# Editing a helical minibinder against the S23 ribosomal protein from Mesotoga

The starting design was a 63-residue minibinder made of two helices joined by an acidic loop. It had no well-defined placement on its target, the S23 ribosomal protein from Mesotoga (possibly just one domain of it). All structures and binding effects described here were predicted, and none was measured.

Target: MGKSFAKDVYELTSFFPSDEKFGLVAQLRRAAVSVVSNIAEGAGKKHKKDFDHFLYLARGSLNETVAQLEISFEFGYMNRDRLDHIEMKAESINKML

Starting design: MSEKTKKLKKELLKLKNELDDAIEKAEEKLNDSDDDDDNKEIAKSMIKVLKDIADTLKKLINA

A model of the two together, with the target as the first chain:
């Protein structure tokens, strides 16, 4: 559901200058780094409740990362089989939480 | 190779390197943790997705 909305937004903005490819890379970078930052911060905590909190934040960032990756691949940069594999792993993680 | 393609590959390489470094740091913190096995497995699964993304970036850079 959120994936289709993000795709629609990026397609509408594709009428703007050609730098949108670089903007998508920057957004992907920030989202992916946020996943790692939240995991590292949670792993530094001594209490399970604190780690749970940071894992929920990391999940949000992971979903954003996958959405940005989907948009990048719909512009023709990668094959669908790799994207589907990544999406299946992300969905499995969402079910664990 | 066009200048736009060369610039895009350079930005993708920068992203891959940052992701590789961040993954390594997260794995070190996770390995040092005395945490709940369930939370560790969830974090490891997230790291595996990030590693798949890094591998995808590598293949894109080399295409």
């Amino acid at each position: 559901m959120g994936k289709s909305f993000a795709k629609d937004v990026y397609e509408l903005t594709s009428f703007f200058p050609s730098d949108e490819k670089f903007g998508l890379v920057a957004q992907l970078r920030r989202a992916a780094v946020s996943v790692v930052s939240n995991i590292a911060e949670g792993a530094g905590k001594k209490h399970k409740k604190d780690f749970d909190h940071f894992l929920y934040l990391a999940r949000g960032s992971l979903n954003e990362t996958v959405a940005q990756l989907e948009i990048s691949f719909e512009f023709g940069y990668m094959n669908r089989d790799r994207l589907d594999h990544i999406e299946m792993k992300a969905e499995s993680i969402n079910k664990m939480l | 190779m066009s200048e736009k393609t060369k610039k895009l590959k350079k930005e993708l390489l920068k992203l891959k390197n940052e992701l590789d470094d961040a993954i390594e740091k997260a794995e070190e913190k996770l390995n040092d943790s005395d945490d709940d096995d369930d939370n560790k497995e969830i974090a490891k699964s997230m790291i595996k997705v990030l590693k798949d993304i890094a591998d995808t970036l590598k293949k894109l850079i080399n295409a």

Each step applied edits to the working design, meaning the best one so far, and was compared with it. Edits always refer to binder residues.

## The two helices

The first step, L15N/N39Q/M46R, was expected to give a weaker binder. It put polar side chains at two hydrophobic positions, which may have removed surface useful for packing. Neither version docked convincingly, so there were no contacts to check that against.

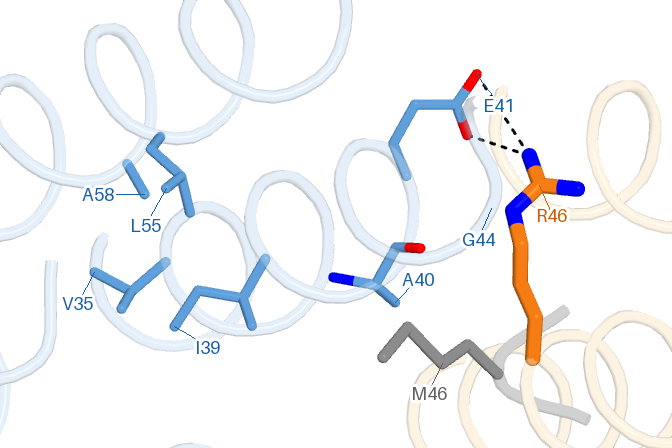
M46R near target V35, I39 and L55, with the old side chain in gray, the new one in orange and target residues in blue. Throughout, dashed lines are the polar contacts of just the one model drawn; the text follows the consensus of the predictions, so the two can differ.

A26R/I42M/I53L was also expected to weaken binding. It introduced a long, charged side chain in helix 1 and reshaped two hydrophobic ones in helix 2. The pose stayed uncertain, and the cause could not be traced.

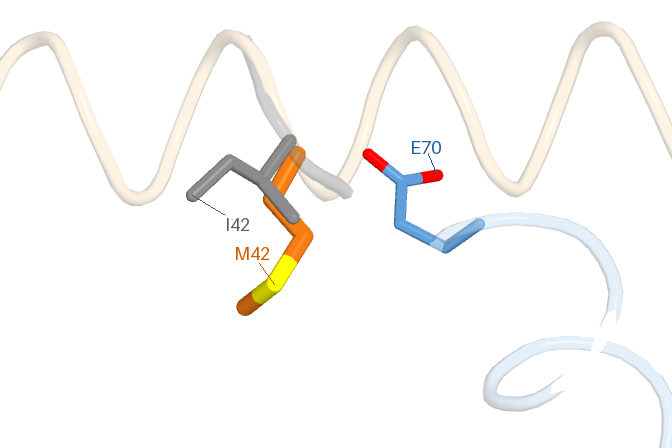
I42M near target E70, with the old binder laid onto the new pose.

With L8F/L30Y, the prediction was a weaker binder. Both helix 1 leucines became aromatic, but the larger side chains brought no dependable interface.

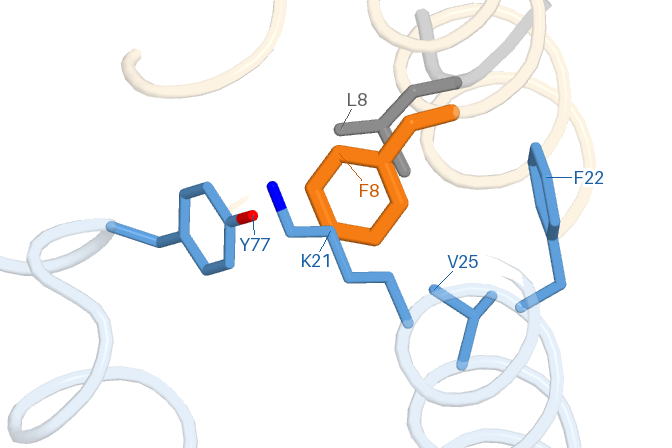
L8F with target K21, F22, V25 and Y77.

K4Y/L19F came next and was expected to bind more weakly than the start. Rings near the N-terminus and midway along helix 1 likewise left the binder's position unresolved.

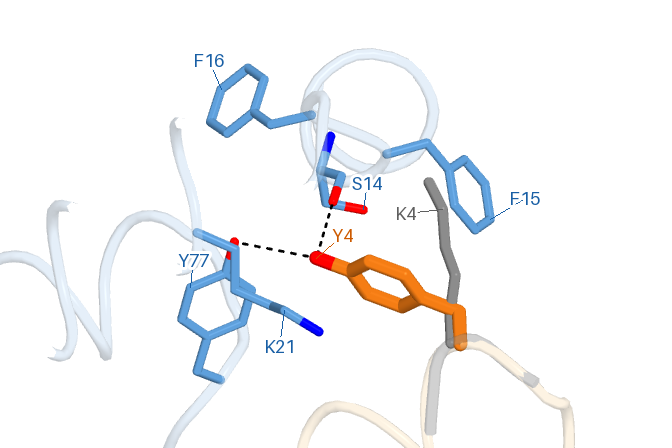
K4Y near target F15, F16 and Y77, with the old binder laid onto the new pose.

The L8I/E11D/M46L variant was expected to be a weaker binder too. These edits preserved charge and hydrophobicity, though isoleucine and aspartate suit a helix less well than the residues they replaced. No reliable contacts were available to explain the result.

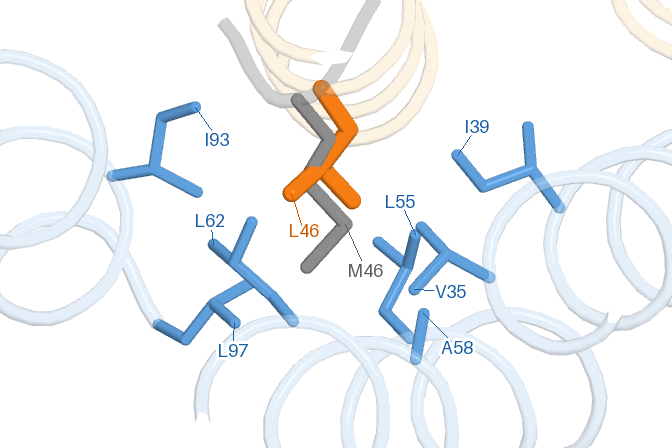
M46L among target V35, I39, L55, L62 and I93.

For S33G/M46F/D55S, expected binding was weaker. The step made the loop more flexible, while helix 2 gained a ring and lost a negative charge. It produced no settled pose.

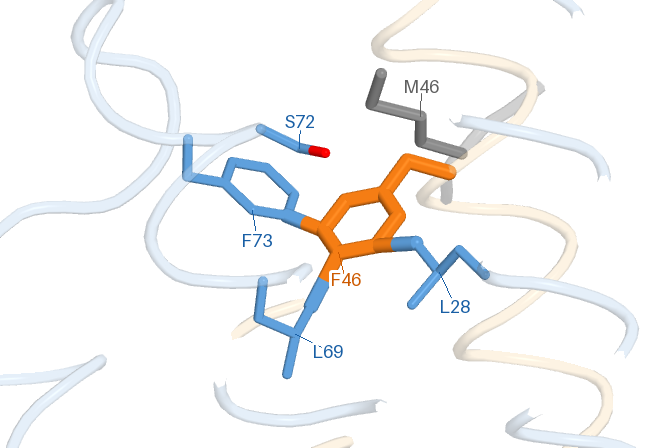
M46F near target L28, L69 and F73, with the old binder laid onto the new pose.

E18D/I53M was expected to be a weaker binder as well. A shorter acid in helix 1 and a more flexible hydrophobic residue in helix 2 left the docking ambiguous, with no structural explanation. The starting sequence remained the working design.

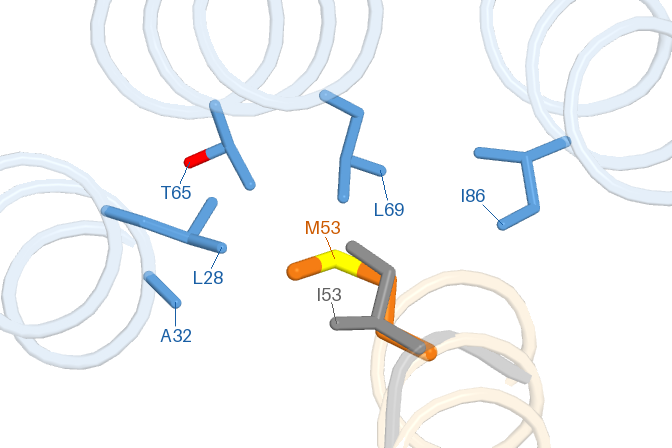
I53M with target L28, A32, T65, L69 and I86.

## The loop and the helix faces

D35H/I42T/T56I was expected to be a stronger binder, and it became the working design. Where there had been no credible pose, all three new residues now had partners. In the loop, H35 hydrogen-bonded to the backbone of target G42 and K45 and lay against target A43 and F51. On helix 2, T42 rested on target M96 and L97, while I56 met target M78, R82 and I86.

Histidine offers both a flat ring and hydrogen bonding, which seemed to suit a site with exposed backbone beside a phenylalanine. Isoleucine supplied a fully nonpolar surface for the target's methionine and isoleucine. Together the edits may have fixed both ends of helix 2, but their separate contributions were unknown.

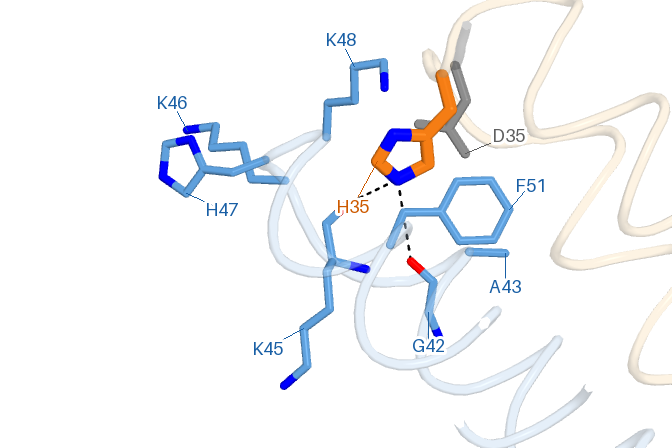
D35H with target G42, A43, K45 and F51.

L8I/M46I was expected to bind more weakly than this new working design. Binder L8 had touched target F22, and binder M46 had sat among target V35, I39, A58, R59 and I93. After the edits, the pose was no longer reliable. Isoleucine branches close to the backbone and may not have matched methionine's flexible reach, though the edit at position 8 could also have been responsible.

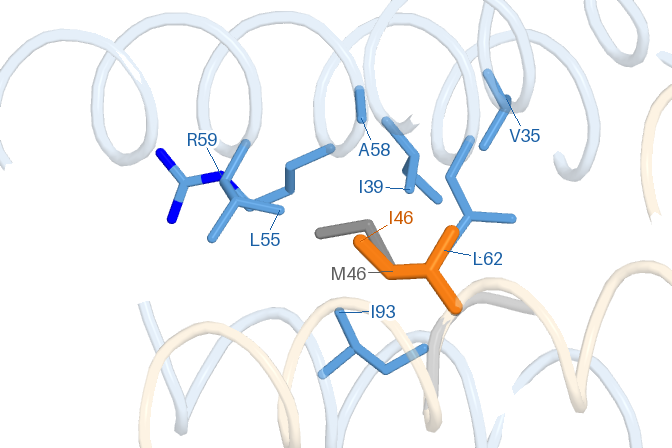
M46I among target V35, I39, A58, R59 and I93.

A26M/K40V gave an expected weaker binder. Binder A26 had only grazed target V36 and A40, and binder K40 had brushed target F51. The variant lost its defined placement. Light contact need not mean spare room, and methionine may have crowded a spot where the helices ran close together.

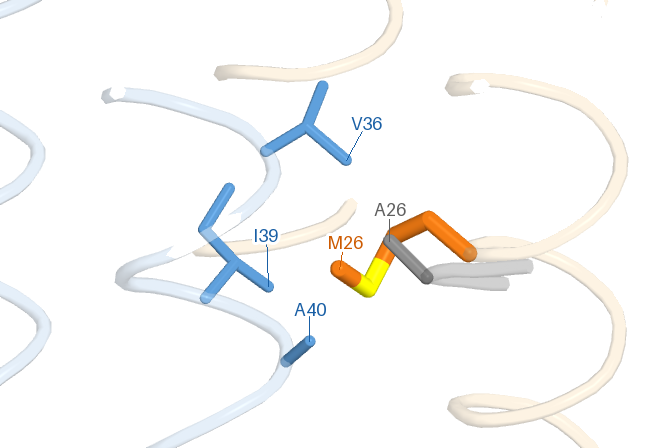
A26M opposite target V36, I39 and A40.

A43H/K59Y was expected to be a much weaker binder. Binder A43 had nestled against target I39, while binder K59 had been near the similarly charged target R82. Removing that possible repulsion might have helped, but the variant had no trustworthy pose. One plausible reading was that histidine did not fit in alanine's space, although the tyrosine was not tested separately.

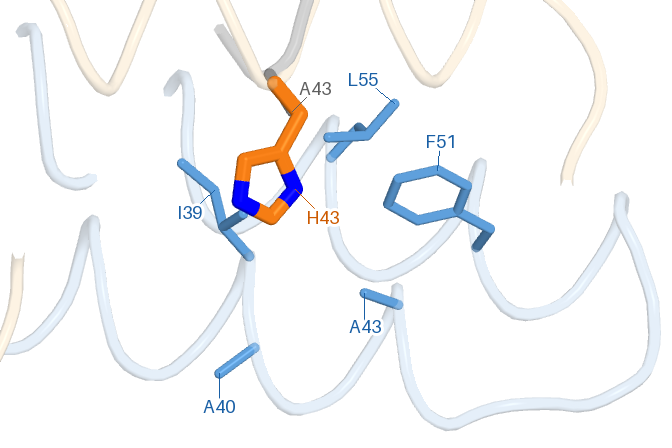
A43H near target I39, F51 and L55, with the variant laid onto the earlier design's pose.

## The edges of the interface

E3P/E11Y/N39K was expected to be a much stronger binder and was carried forward. Binder N39 had lain against target F51 and L55 and hydrogen-bonded to target D52. K39 kept that packing, also leaned on target D52, and formed a salt bridge with it. Lysine seemed well matched here, with a hydrocarbon stem for the nonpolar residues and a positive tip for the acid.

On helix 1, E11 had touched target F22, whereas Y11 met target L12 and V25. Position 3 had no lasting contact before or after. Elsewhere, binder D36 gained packing and a salt bridge with target K48, and binder I56 lost touch with target I86. The new charge pairs near the loop were a plausible source of the gain, but the tyrosine or proline could have contributed.

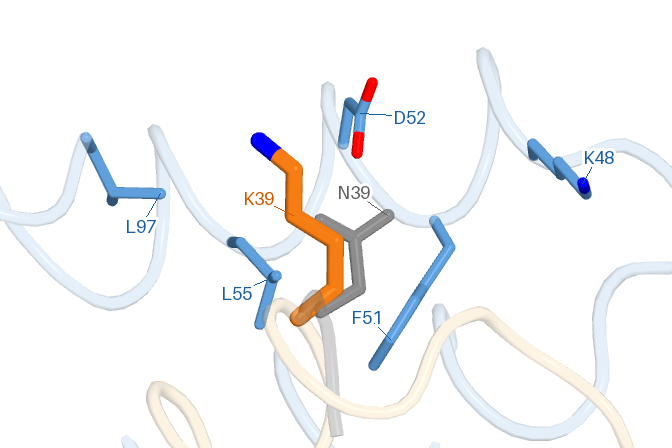
N39K with target K48, F51, D52 and L55.

A22G/S45A yielded an expected stronger binder and replaced the working design. Binder S45 had touched target I93, and A45 reached target M96 as well. Alanine favors helices and has no hydroxyl to bury, which probably suited that hydrophobic patch. Meanwhile, G22 kept only a trace of alanine's contact with target V36. Binder A26 now packed against target I39, and binder K40 against target F51, so trimming these side chains may have let the helices settle closer.

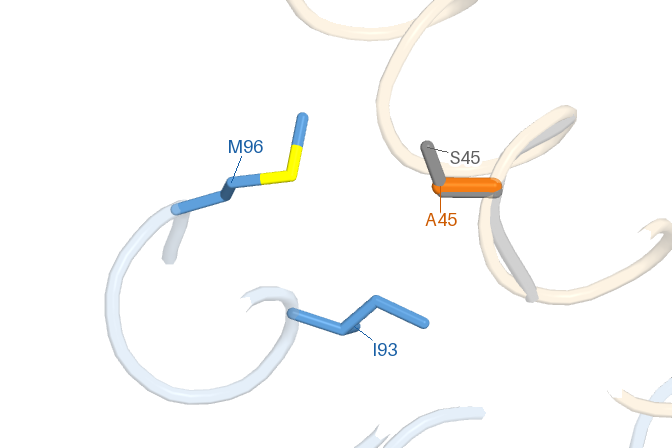
S45A beside target I93 and M96.

## The central hydrophobic surface and its borders

For L15H/A43R/L60E, the expectation was a much weaker binder. Binder L15 had packed against target L28 and R29, binder A43 against target I39, and binder L60 only faintly against target Y77. With all three made polar or charged, no convincing pose remained. This echoed the earlier step containing A43H and suggested little room at position 43, though losing either leucine could also have mattered.

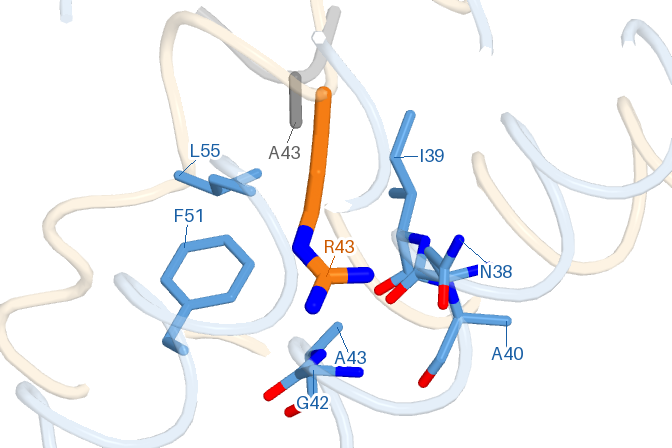
A43R near target I39, F51 and L55, with the variant laid onto the earlier design's pose.

K48S/L50I was expected to bind more strongly, and both edits were kept. Binder K48 had placed a positive charge close to target K89, whereas S48 hydrogen-bonded to that lysine. Binder I50 covered the same target residues as leucine had, A32, V35 and V36. Trading repulsion for a hydrogen bond was the more obvious explanation, though the edits were not separated.

Other contacts shifted too. Binder L19 picked up target V33, and binder A26 exchanged target V36 for A40. Binder S33 left target A43, and binder K40 left target F51.

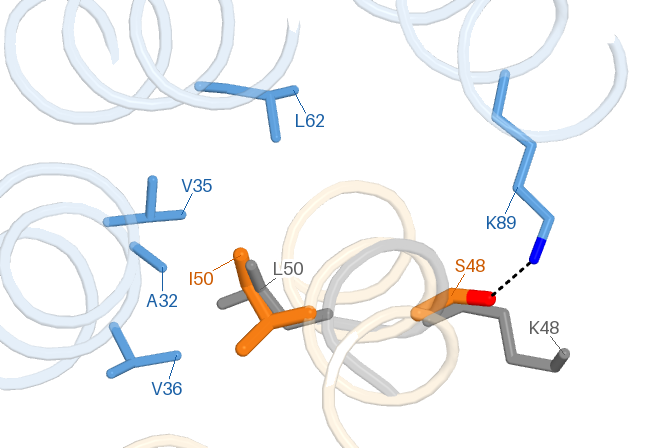
L50I and K48S with target A32, V35, V36, L62 and K89.

L13S/K29A was expected to bind about as well as the working design and was not kept. Position 13 had no persistent target contact in either form, and A29 touched target A40 just as K29 had, suggesting that the lysine's full length was unnecessary. Binder Y11, whose contacts varied between models, regained target V25. Binder L15 lost target L28, and binder D55 lost its salt bridge to target R82.

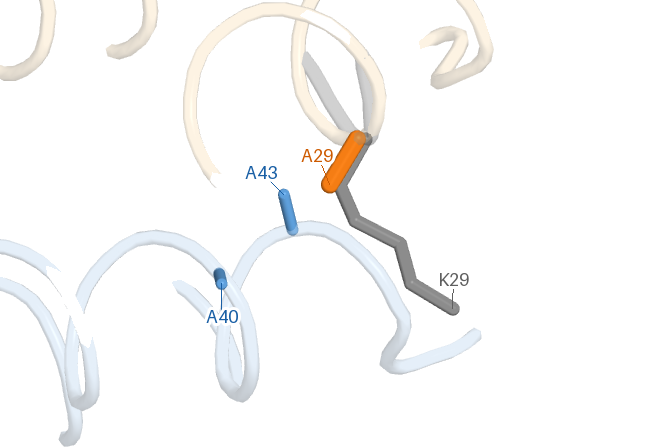
K29A with target A40 and A43.

A26E/D36E/M46W was expected to be a much weaker binder. Binder A26 had packed against target I39 and A40, binder D36 had paired with target K48, and binder M46 had lain among target I39, A58, R59 and I93. The variant could not be placed with confidence. Glutamate against a nonpolar surface and tryptophan in methionine's space were both likely problems, and the longer acid in the loop may have disturbed its salt bridge.

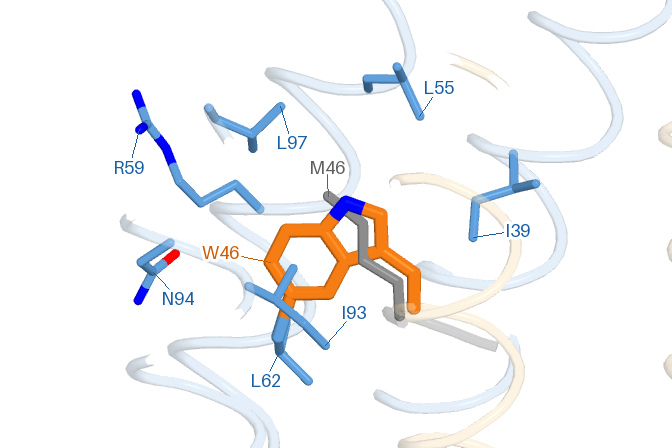
M46W among target I39, L55, R59, L62 and I93.

## The whole interface

The best design carried E3P/E11Y/A22G/D35H/N39K/I42T/S45A/K48S/L50I/T56I. It had a confidently predicted interface and was expected to be a much stronger binder than the start.

Final design: MSPKTKKLKKYLLKLKNELDDGIEKAEEKLNDSDHDDDKKETAKAMISVIKDIADILKKLINA

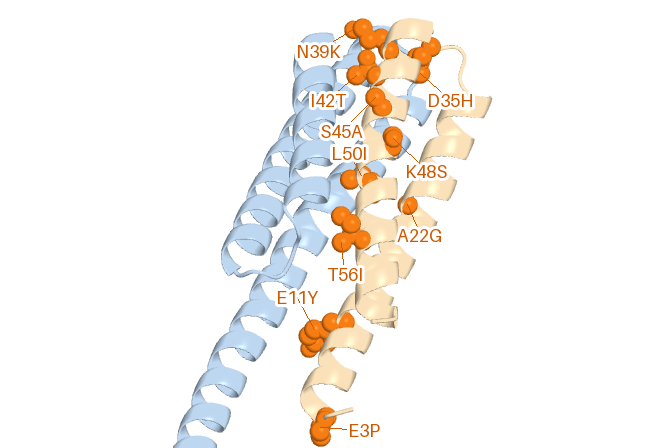
The final complex, with the target in pale blue, the binder in pale orange and side chains that differ from the start as orange spheres.

The predictions favored a binder that covered the target's hydrophobic helical surface with closely fitting side chains. Binder M46 lay at the center, with I47 beside it on target I39 and I50 on target A32, V35 and V36. Binder V49, I53 and I56 continued the strip over target L62, L69 and M78. On helix 1, L8 and Y11 met target F22, while L12, L15, L19 and L30 added nonpolar packing. The favored designs had small residues at binder positions 22, 26, 43 and 45.

Around the rim, they had complementary polar groups. Binder H35 hydrogen-bonded to the backbone of target A43 and K45 in the final model, and binder K39 paired with target D52. Binder acids E18, D36, D52 and D55 met target R29, K48, K89 and R82, respectively, with binder S48 also bonding to target K89.

The predictions argued against bulky or charged residues at binder positions 26 and 43, polar replacements for binder L15, replacing binder M46, and a positive charge facing target K89. Each of those patterns came from steps with several edits, so none was established for one position alone.